A binder for this site on the catalytic subunit of molybdopterin synthase, from Pseudomonadota, has to cover a chemically mixed surface. A largely hydrophobic N-terminal strand runs into a loop of small and polar residues, and the neighbouring helices carry acidic side chains beside nonpolar ones. The problem is to bury the greasy parts without leaving charges and backbone groups short of partners.

Target sequence: MILVSPADFSVADQIAALRQRTAGDAGALVSFTGYVRDYAQGQGTQSLYLEHYPGMCENEILSICQEAAARWSVLDYTVVHRVGELPLSEQIVLVAVASAHRGEAFRACEYIIDALKTRAPFWKRETLSDGQKFWVQQRESDTEKTEQWRHGDKGESA

Starting nanobody (VHH) sequence: QVQLVESGGGLVQAGGSLRLSCAASGFTISTAEMHWYRQAPGKEREWVAAIAWLDGRTHYADSVKGRFTISRDNAKNTVYLQMNSLKPEDTAVYYCNVRGGVFFPGGSEYWGQGTQVTVSA

Predicted structure:
């Protein structure tokens, strides 16, 4: 299940729904929740605005999840990603993976998280506590993790 | 085969009320997240409200919170937007939207044709 939405979401309800869809077969469920934190050094982040390309984001997220399910034994998954204006400490994203065994669930969940950060076509704008706004560059560590999955190197030349 | 048909738009004086309807076909509304958006002339489409598929929790943009209420009738497969204390700045085409859930592989979304709401001063 994939959802890209401006609305907030309940982690507890999403986990319960994934458990219900995989009842009797899932031995493990691994989840990750991302939050808006202070991304601006010394300036204080007030909010994060996420712009997206409708349809393209969902298709890319689906492709990432299908890649994970092809590499590991995944029973089902849930990805909920917010868009629009997100104040400090708000939920950004939930990734949840159900599998028969914890090792598969952990690996698939980590793969999806790492791929989302670099491949999903979201544009990020931070609003600082003084009202200034700037577009966030893609982080070097996220690029390095994506290159490590693809090539086994870090891509450090930044 | 997915269709969303909005109705209930019209002309209303400031301070008035309208109720918009979105009749859905080709899917069950309790299996997807339902939204209202609006677009004023010359402006970008903006999100207004959502109703969650699992528990029916409602969410609103700050500009309409306390004045608008999204609801659904699963038996009629219909979503509503009750708009109270209407202001001239609420003038827009209102769109019903569906996304996510069990029946939308690939994270597809669908839009209605929209219904015009005009709020006179």
């Amino acid at each position: 299940m994939i959802l890209v939405s401006p609305a907030d979401f309940s982690v507890a309800d999403q986990i319960a729904a994934l458990r219900q869809r995989t009842a009797g077969d899932a031995g493990a469920l691994v989840s990750f929740t991302g939050y808006v934190r202070d991304y601006a050094q010394g300036q204080g982040t007030q909010s994060l605005y996420l712009e997206h390309y409708p349809g393209m984001c969902e298709n890319e997220i689906l492709s990432i999840c299908q890649e994970a399910a092809a590499r590991w034994s995944v029973l089902d998954y849930t990805v909920v990603h917010r868009v629009g204006e997100l104040p400090l400490s708000e939920q950004i994203v939930l990734v949840a993976v159900a599998s028969a065994h914890r090792g598969e669930a952990f690996r698939a969940c980590e793969y999806i998280i790492d791929a989302l950060k670099t491949r999903a076509p979201f544009w990020k704008r931070e609003t600082l506590s003084d009202g200034q706004k700037f577009w966030v560059q893609q982080r070097e560590s996220d690029t390095e993790k994506t290159e490590q999955w693809r090539h086994g190197d870090k891509g450090e030349s930044a | 085969q997915v269709q969303l048909v909005e109705s209930g738009g019209g002309l209303v004086q400031a301070g008035g009320s309208l109720r918009l309807s979105c009749a859905a076909s080709g899917f069950t509304i309790s299996t997807a997240e339902m939204h209202w958006y609006r677009q004023a002339p010359g402006k970008e489409r903006e999100w207004v409200a959502a109703i969650a598929w699992l528990d029916g929790r409602t969410h609103y943009a700050d500009s309409v919170k306390g004045r608008f209420t999204i609801s659904r009738d699963n038996a009629k497969n219909t979503v509503y937007l009750q708009m109270n204390s209407l202001k001239p700045e609420d003038t827009a085409v209102y769109y019903c939207n569906v996304r996510g859930g069990v029946f939308f592989p690939g994270g597809s979304e669908y839009w209605g044709q929209g219904t015009q709401v005009t709020v006179s001063a």

All structures and outcomes here come from computation, and none has been checked by experiment. Residues are numbered sequentially along each chain, not by an antibody scheme. Each step mutates the template, meaning the best design so far.

In the starting model, the binder's Glu33 and His35 in CDR1, framework Trp47, Trp53 and His59 in CDR2, and Arg99 in CDR3 line the target's first eight residues. Binder Leu54, Asp55 and Arg57 face the helix bearing target Asp13.

Step 1 examines D55S. Predicted binding to the target is greatly diminished by it. The binder's Asp55, in CDR2, sits close to the like charge of target Asp13, so a neutral serine might be expected to ease repulsion. Yet the variant cannot be placed reliably on the target, and the old contact does not explain why. The starting design remains the template.

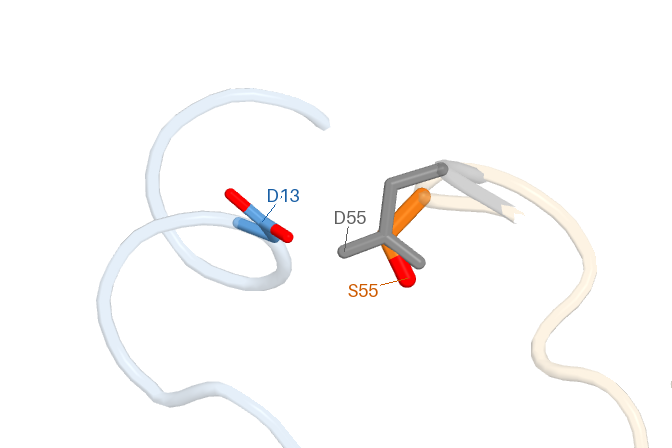
D55S laid onto the template's pose near target Asp13, with the old side chain gray, the new one orange and target residues blue. Here and below, any dashes link polar atoms that lie close in one sampled model; the text follows the consensus of the predictions, so the two can differ.

In step 2, the model suggests that R99W leaves affinity far lower than before. The binder's Arg99 hydrogen-bonds to the backbone of target Val4 and rests against Ser5. With tryptophan, no dependable binding mode emerges. A broad, rigid ring may not fit where a flexible chain can lie along the strand, and the mutation is dropped.

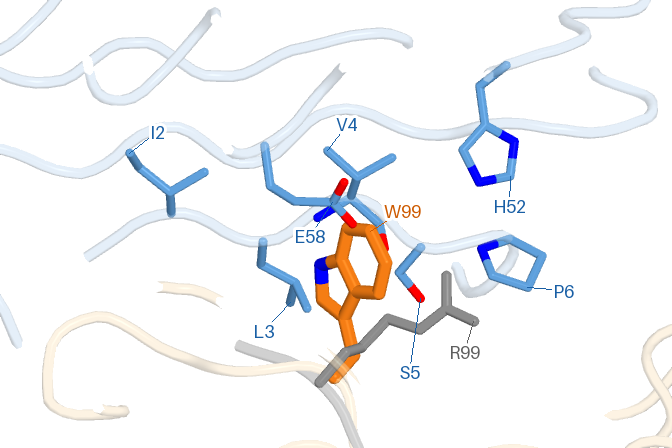
R99W laid onto the template's pose beside target Leu3, Val4, Ser5 and Pro6.

Step 3 is D55S+G106V+E109W, and its predicted effect is favorable for binding. Binder Ser55 hydrogen-bonds to target Asp13, replacing the like-charge pairing. In CDR3, Gly106 only grazes the target, whereas Val106 lies against target Glu58 and Leu62. Binder Glu109 hardly reaches target Pro54, whereas Trp109 covers it and hydrogen-bonds to Glu58. The binder's Arg57 also gains contact with target Ser10.

Removing acids from beside an acidic surface and adding nonpolar bulk are both plausible benefits. The step cannot divide the credit, especially as D55S alone fares so poorly. All three mutations enter the template.

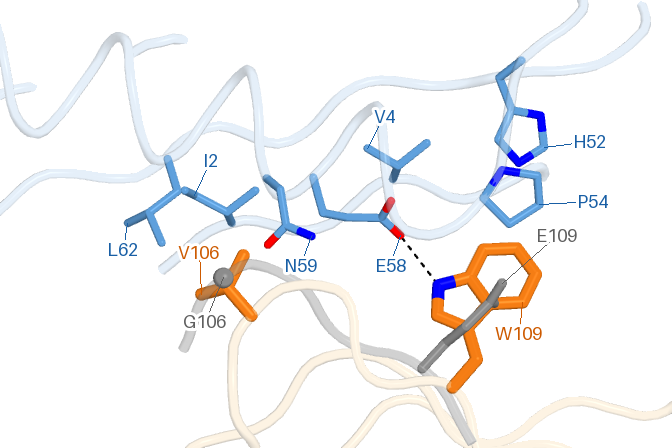
G106V and E109W with target Ile2, His52, Pro54, Glu58 and Leu62.

Step 4 makes G107N. Next to the template, this variant is predicted to bind much worse. The binder's Gly107, in CDR3, skims target Gly55 and Glu58, and with asparagine there the complex has no trustworthy arrangement. Glycine may be needed because space is tight, or because the loop takes a backbone shape that other residues resist. The template is unchanged.

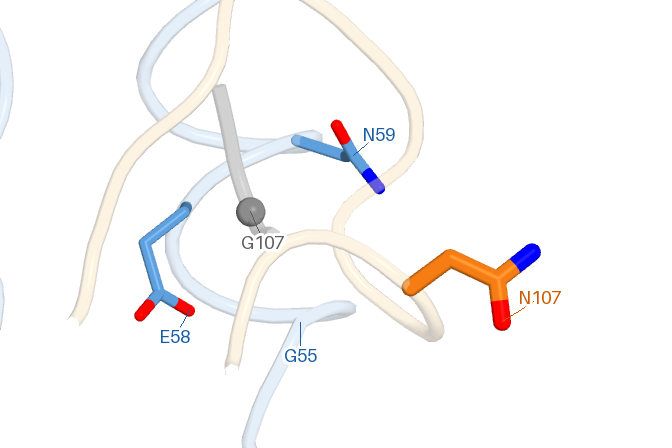
G107N laid onto the template's pose near target Gly55, Glu58 and Asn59.

Step 5, the R99T variant, is a keeper: it is computed to bind the target better. In the template, binder Arg99 leans on target Leu3 and hydrogen-bonds to the Val4 backbone. Thr99 gives up that bond and only brushes Leu3, Val4 and Glu58, so contacts do not account for the gain. A compact side chain may let CDR3 settle more easily, which would also fit the result with bulky tryptophan. Thr99 is carried forward.

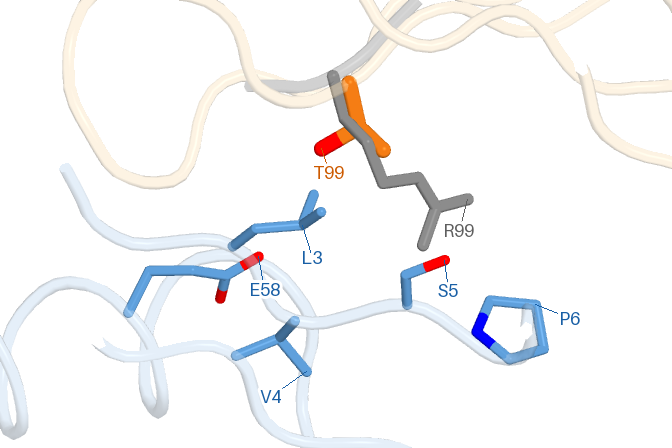
R99T beside target Leu3, Val4, Ser5 and Glu58.

Step 6 examines G107N on the template that now carries Thr99. Modelled binding is sharply diminished by it. Binder Gly107 still makes only glancing contact with target Gly55 and Glu58, and the asparagine variant again lacks a credible placement. Shortening residue 99 apparently does not relieve the constraint, so glycine stays.

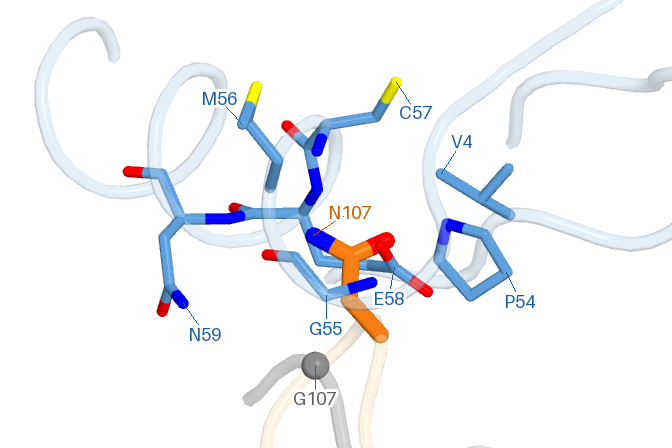
G107N laid onto the template's pose near target Val4 and the stretch from Pro54 to Asn59.

In step 7, the model suggests that A52Q leaves affinity higher than before. The binder's Ala52, in CDR2, has no consistent contact with the target. Gln52 reaches the backbone of target Asp8 and hydrogen-bonds to it, while binder Leu54 gains contact with target Asp13. A neutral amide seems well suited here, since it can satisfy an exposed backbone group without adding charge. Gln52 joins the template.

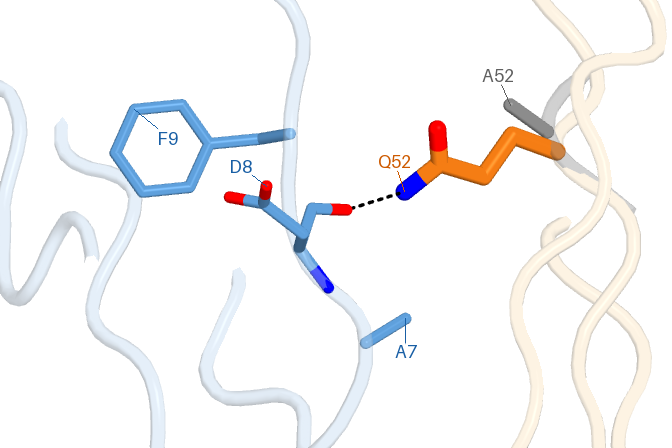
A52Q with target Ala7, Asp8 and Phe9.

Step 8 is S55K+R57Y+G107K, and its predicted effect is strongly unfavorable for binding. It replaces both of the binder's polar partners for target Asp13: Ser55, which hydrogen-bonds to it, and Arg57, which forms a salt bridge and also touches target Ser10. It puts a long side chain in place of Gly107 as well. No convincing complex results, although lysines might seem to suit an acidic surface. Any of the three could be responsible, and none is kept.

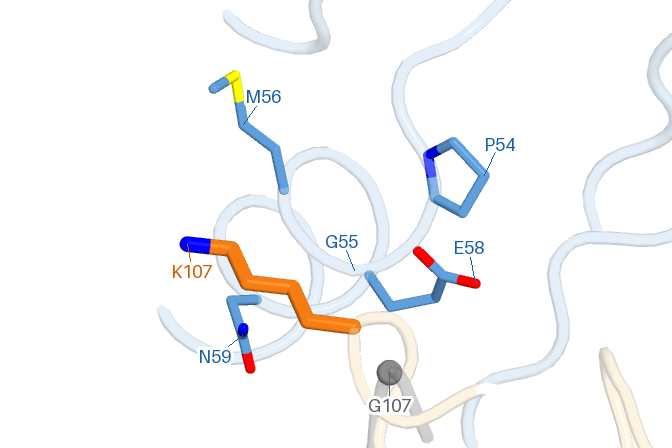
G107K laid onto the template's pose near target Pro54, Gly55, Glu58 and Asn59.

Step 9 makes G107Q. Compared with the template, the variant is predicted to bind far worse. Where glycine scarcely meets the target, binder Gln107 hydrogen-bonds to the target's Val4 backbone and presses against Glu58. Binder Pro105 gains a backbone hydrogen bond with target Ile2, and binder Arg57 trades its close fit against Ser10 for a hydrogen bond.

However, binder Val106 loses contact with target Ile2 and Glu58. The likely reading is that a side chain at 107 displaces the loop, at a cost the new hydrogen bonds cannot repay. The template keeps Gly107.

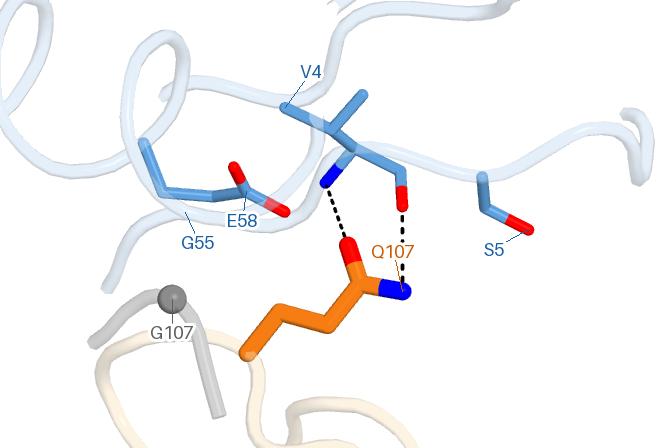
G107Q with target Val4, Ser5, Gly55 and Glu58.

Step 10, the E33V+Q52F+T99S variant, is dropped, as it is computed to bind much worse. Valine and phenylalanine cannot reproduce the hydrogen bonds from binder Glu33 to target Ser5 and from binder Gln52 to the target's Asp8 backbone. Serine trims a Thr99 that is already only in light contact with the strand. The model finds no secure fit, perhaps because of the lost polar partners, though the mutations are not separated.

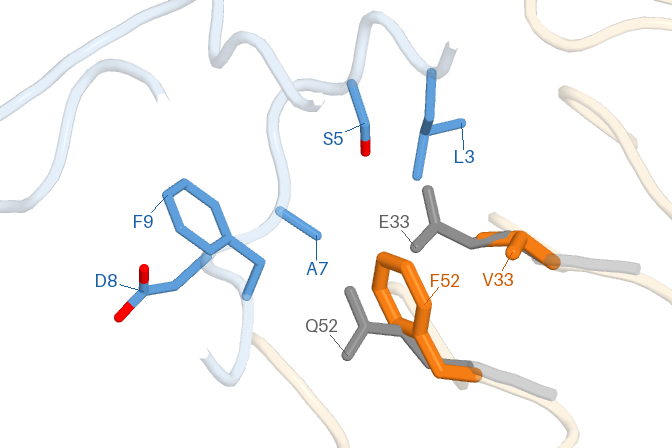
Q52F and E33V laid onto the template's pose near target Leu3, Ser5, Ala7 and Asp8.

Step 11 examines V106N. Predicted binding is essentially unaffected by it. Binder Val106 nestles against target Ile2, Glu58 and Leu62, while Asn106 retains only Leu62, and binder Trp109 loses its contact with Pro54. In return, binder Glu33 meets target Leu3, binder Leu54 meets Gln14, and binder Pro105 forms a backbone hydrogen bond with Ile2. These shifts may roughly cancel, suggesting that position 106 need not be hydrophobic. With no gain, Val106 stays.

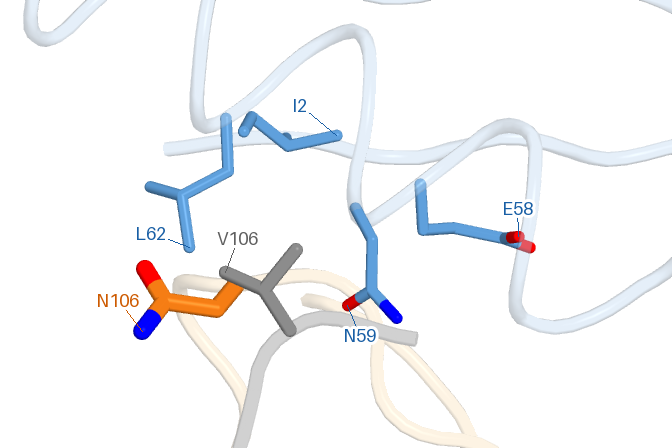
V106N with target Ile2, Glu58, Asn59 and Leu62.

In step 12, the model suggests that V106A+G107S+W109F leaves affinity well below the template's. Alanine shrinks the binder side chain that meets target Ile2, Glu58 and Leu62, and serine replaces Gly107. Phenylalanine keeps a ring for target His52 and Pro54 but lacks the indole NH that can bond to Glu58. The variant's position on the target is unresolved, and it is set aside. Losing glycine could be enough, but the other mutations may contribute.

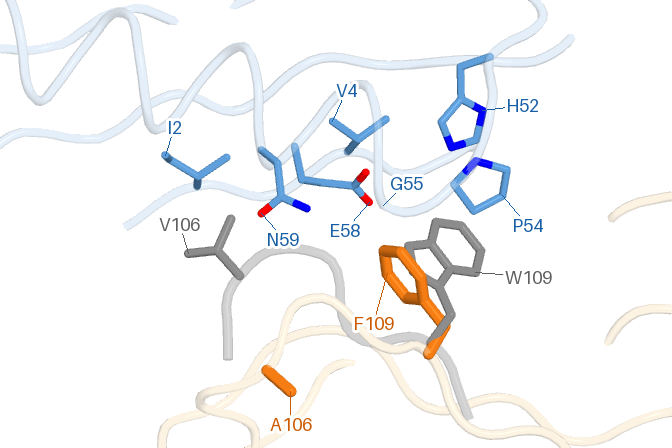
V106A and W109F laid onto the template's pose near target Ile2, His52, Pro54 and Glu58.

Step 13 is E33T+Q52V+T99R, and its predicted effect is very unfavorable for binding. Threonine may be too short to take over binder Glu33's hydrogen bond to target Ser5, and valine's side chain cannot bond to the target's Asp8 backbone. Arginine at 99 reverses an earlier gain. No reliable complex is obtained, the blame cannot be assigned to one mutation, and the template stands.

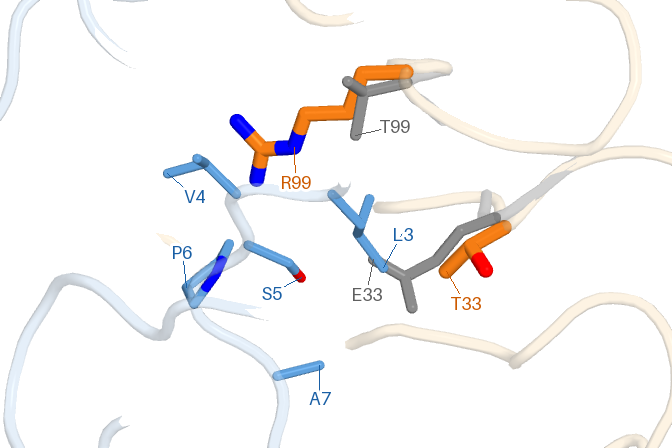
T99R and E33T laid onto the template's pose along target Leu3 to Ala7.

Step 14 makes W109E. Against the template, this variant is predicted to bind worse. Binder Trp109 lies across target His52 and Pro54 and hydrogen-bonds to Glu58, whereas the restored glutamate just grazes Pro54. This reversion isolates one mutation from step 3 and shows that tryptophan contributes in the model, probably by supplying both a flat surface and a hydrogen-bond donor. Trp109 is retained.

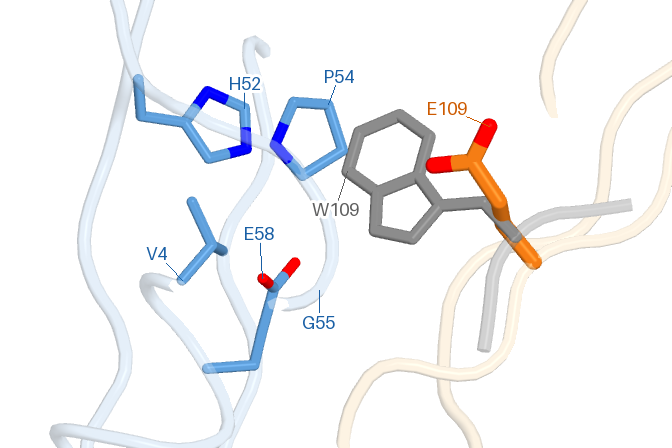
W109E with target His52, Pro54, Gly55 and Glu58.

Step 15, the H59K variant, is dropped, with computed binding far weaker. The binder's His59, in CDR2, sits against target Ala7 and Asp8 and hydrogen-bonds to the Asp8 backbone. Lysine offers a positive charge near that aspartate, yet yields no well-defined complex. The ring's shape and precisely placed hydrogen bond appear to matter more than charge.

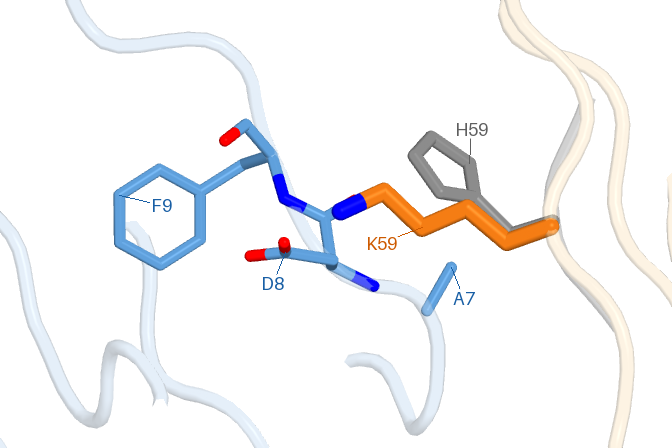
H59K laid onto the template's pose near target Ala7, Asp8 and Phe9.

Step 16 examines E33R. Predicted binding is severely diminished by it. The binder's Glu33 hydrogen-bonds to target Ser5, and with arginine the model cannot settle on a placement. A longer, positively charged donor is probably a poor substitute for a carboxylate accepting a bond from the serine. Glu33 remains, and this single mutation shows that removing a binder acid is not always helpful here.

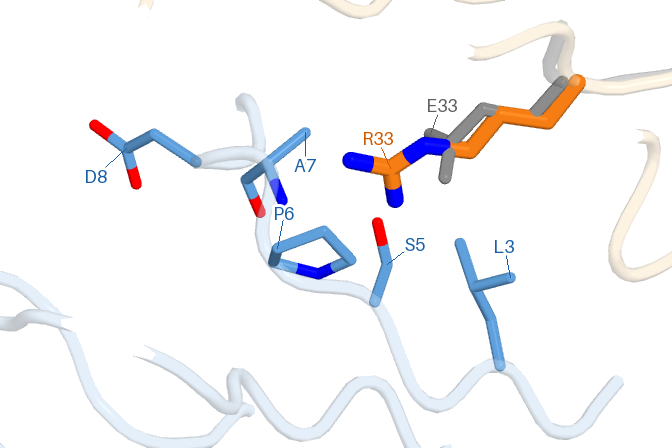
E33R laid onto the template's pose near target Leu3, Ser5, Pro6 and Asp8.

In step 17, the model suggests that V106L leaves affinity lower than before. Binder Leu106 touches target Ile2, Glu58 and Leu62, just as valine does, but over in CDR2 Leu54 loses contact with target Asp13 and Ala17. The larger side chain may tilt the binder and loosen the other edge of the interface. Valine is kept.

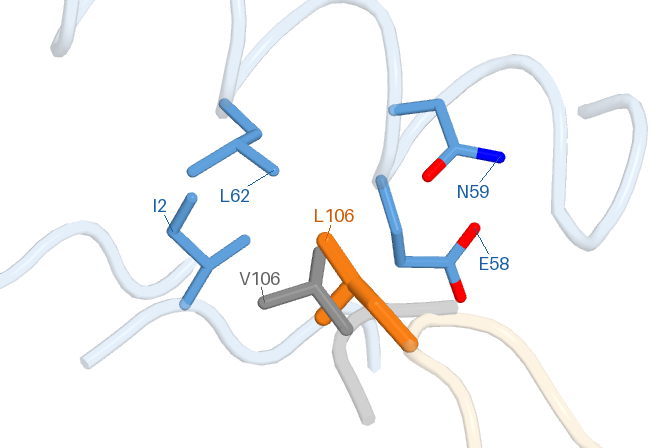
V106L with target Ile2, Glu58, Asn59 and Leu62.

The best design overall is the template established at step 7, which carries A52Q+D55S+R99T+G106V+E109W. It is predicted to bind far better than the starting nanobody, with moderate confidence in the modelled interface.

Final sequence: QVQLVESGGGLVQAGGSLRLSCAASGFTISTAEMHWYRQAPGKEREWVAAIQWLSGRTHYADSVKGRFTISRDNAKNTVYLQMNSLKPEDTAVYYCNVTGGVFFPVGSWYWGQGTQVTVSA

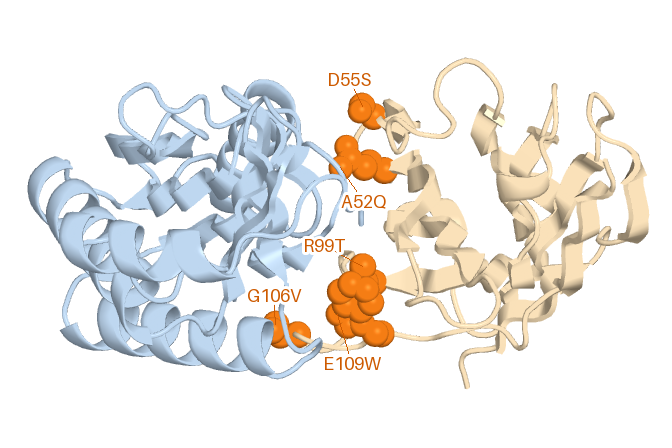
The whole final complex, with the target pale blue, the binder pale orange and the side chains that differ from the start as orange spheres.

For this target, the predictions favor well-placed polar partners along the N-terminal strand and loop: binder Glu33 for target Ser5, and binder Gln52 and His59 for the Asp8 backbone. The binder's His35, Trp47 and Trp53 supply rings that cover target Met1, Leu3, Pro6 and Ala7, though none is varied here. At target Asp13, the favored design presents Arg57 and Ser55, with Leu54 reaching on to Ala17. Serine at 55 is supported only in combination with the CDR3 mutations.

In the binder's CDR3, the predictions favor compact threonine at 99, a modest side chain such as valine or asparagine at 106, and glycine at 107. Tryptophan at 109 is preferred for covering target His52 and Pro54 while bonding to Glu58. They argue against any tested side chain at 107, bulk at 99, leucine at 106, glutamate at 109, and the basic substitutions E33R and H59K, even on this acidic surface. The like-charge approach of binder framework Glu44 to target Glu51 remains unexplored.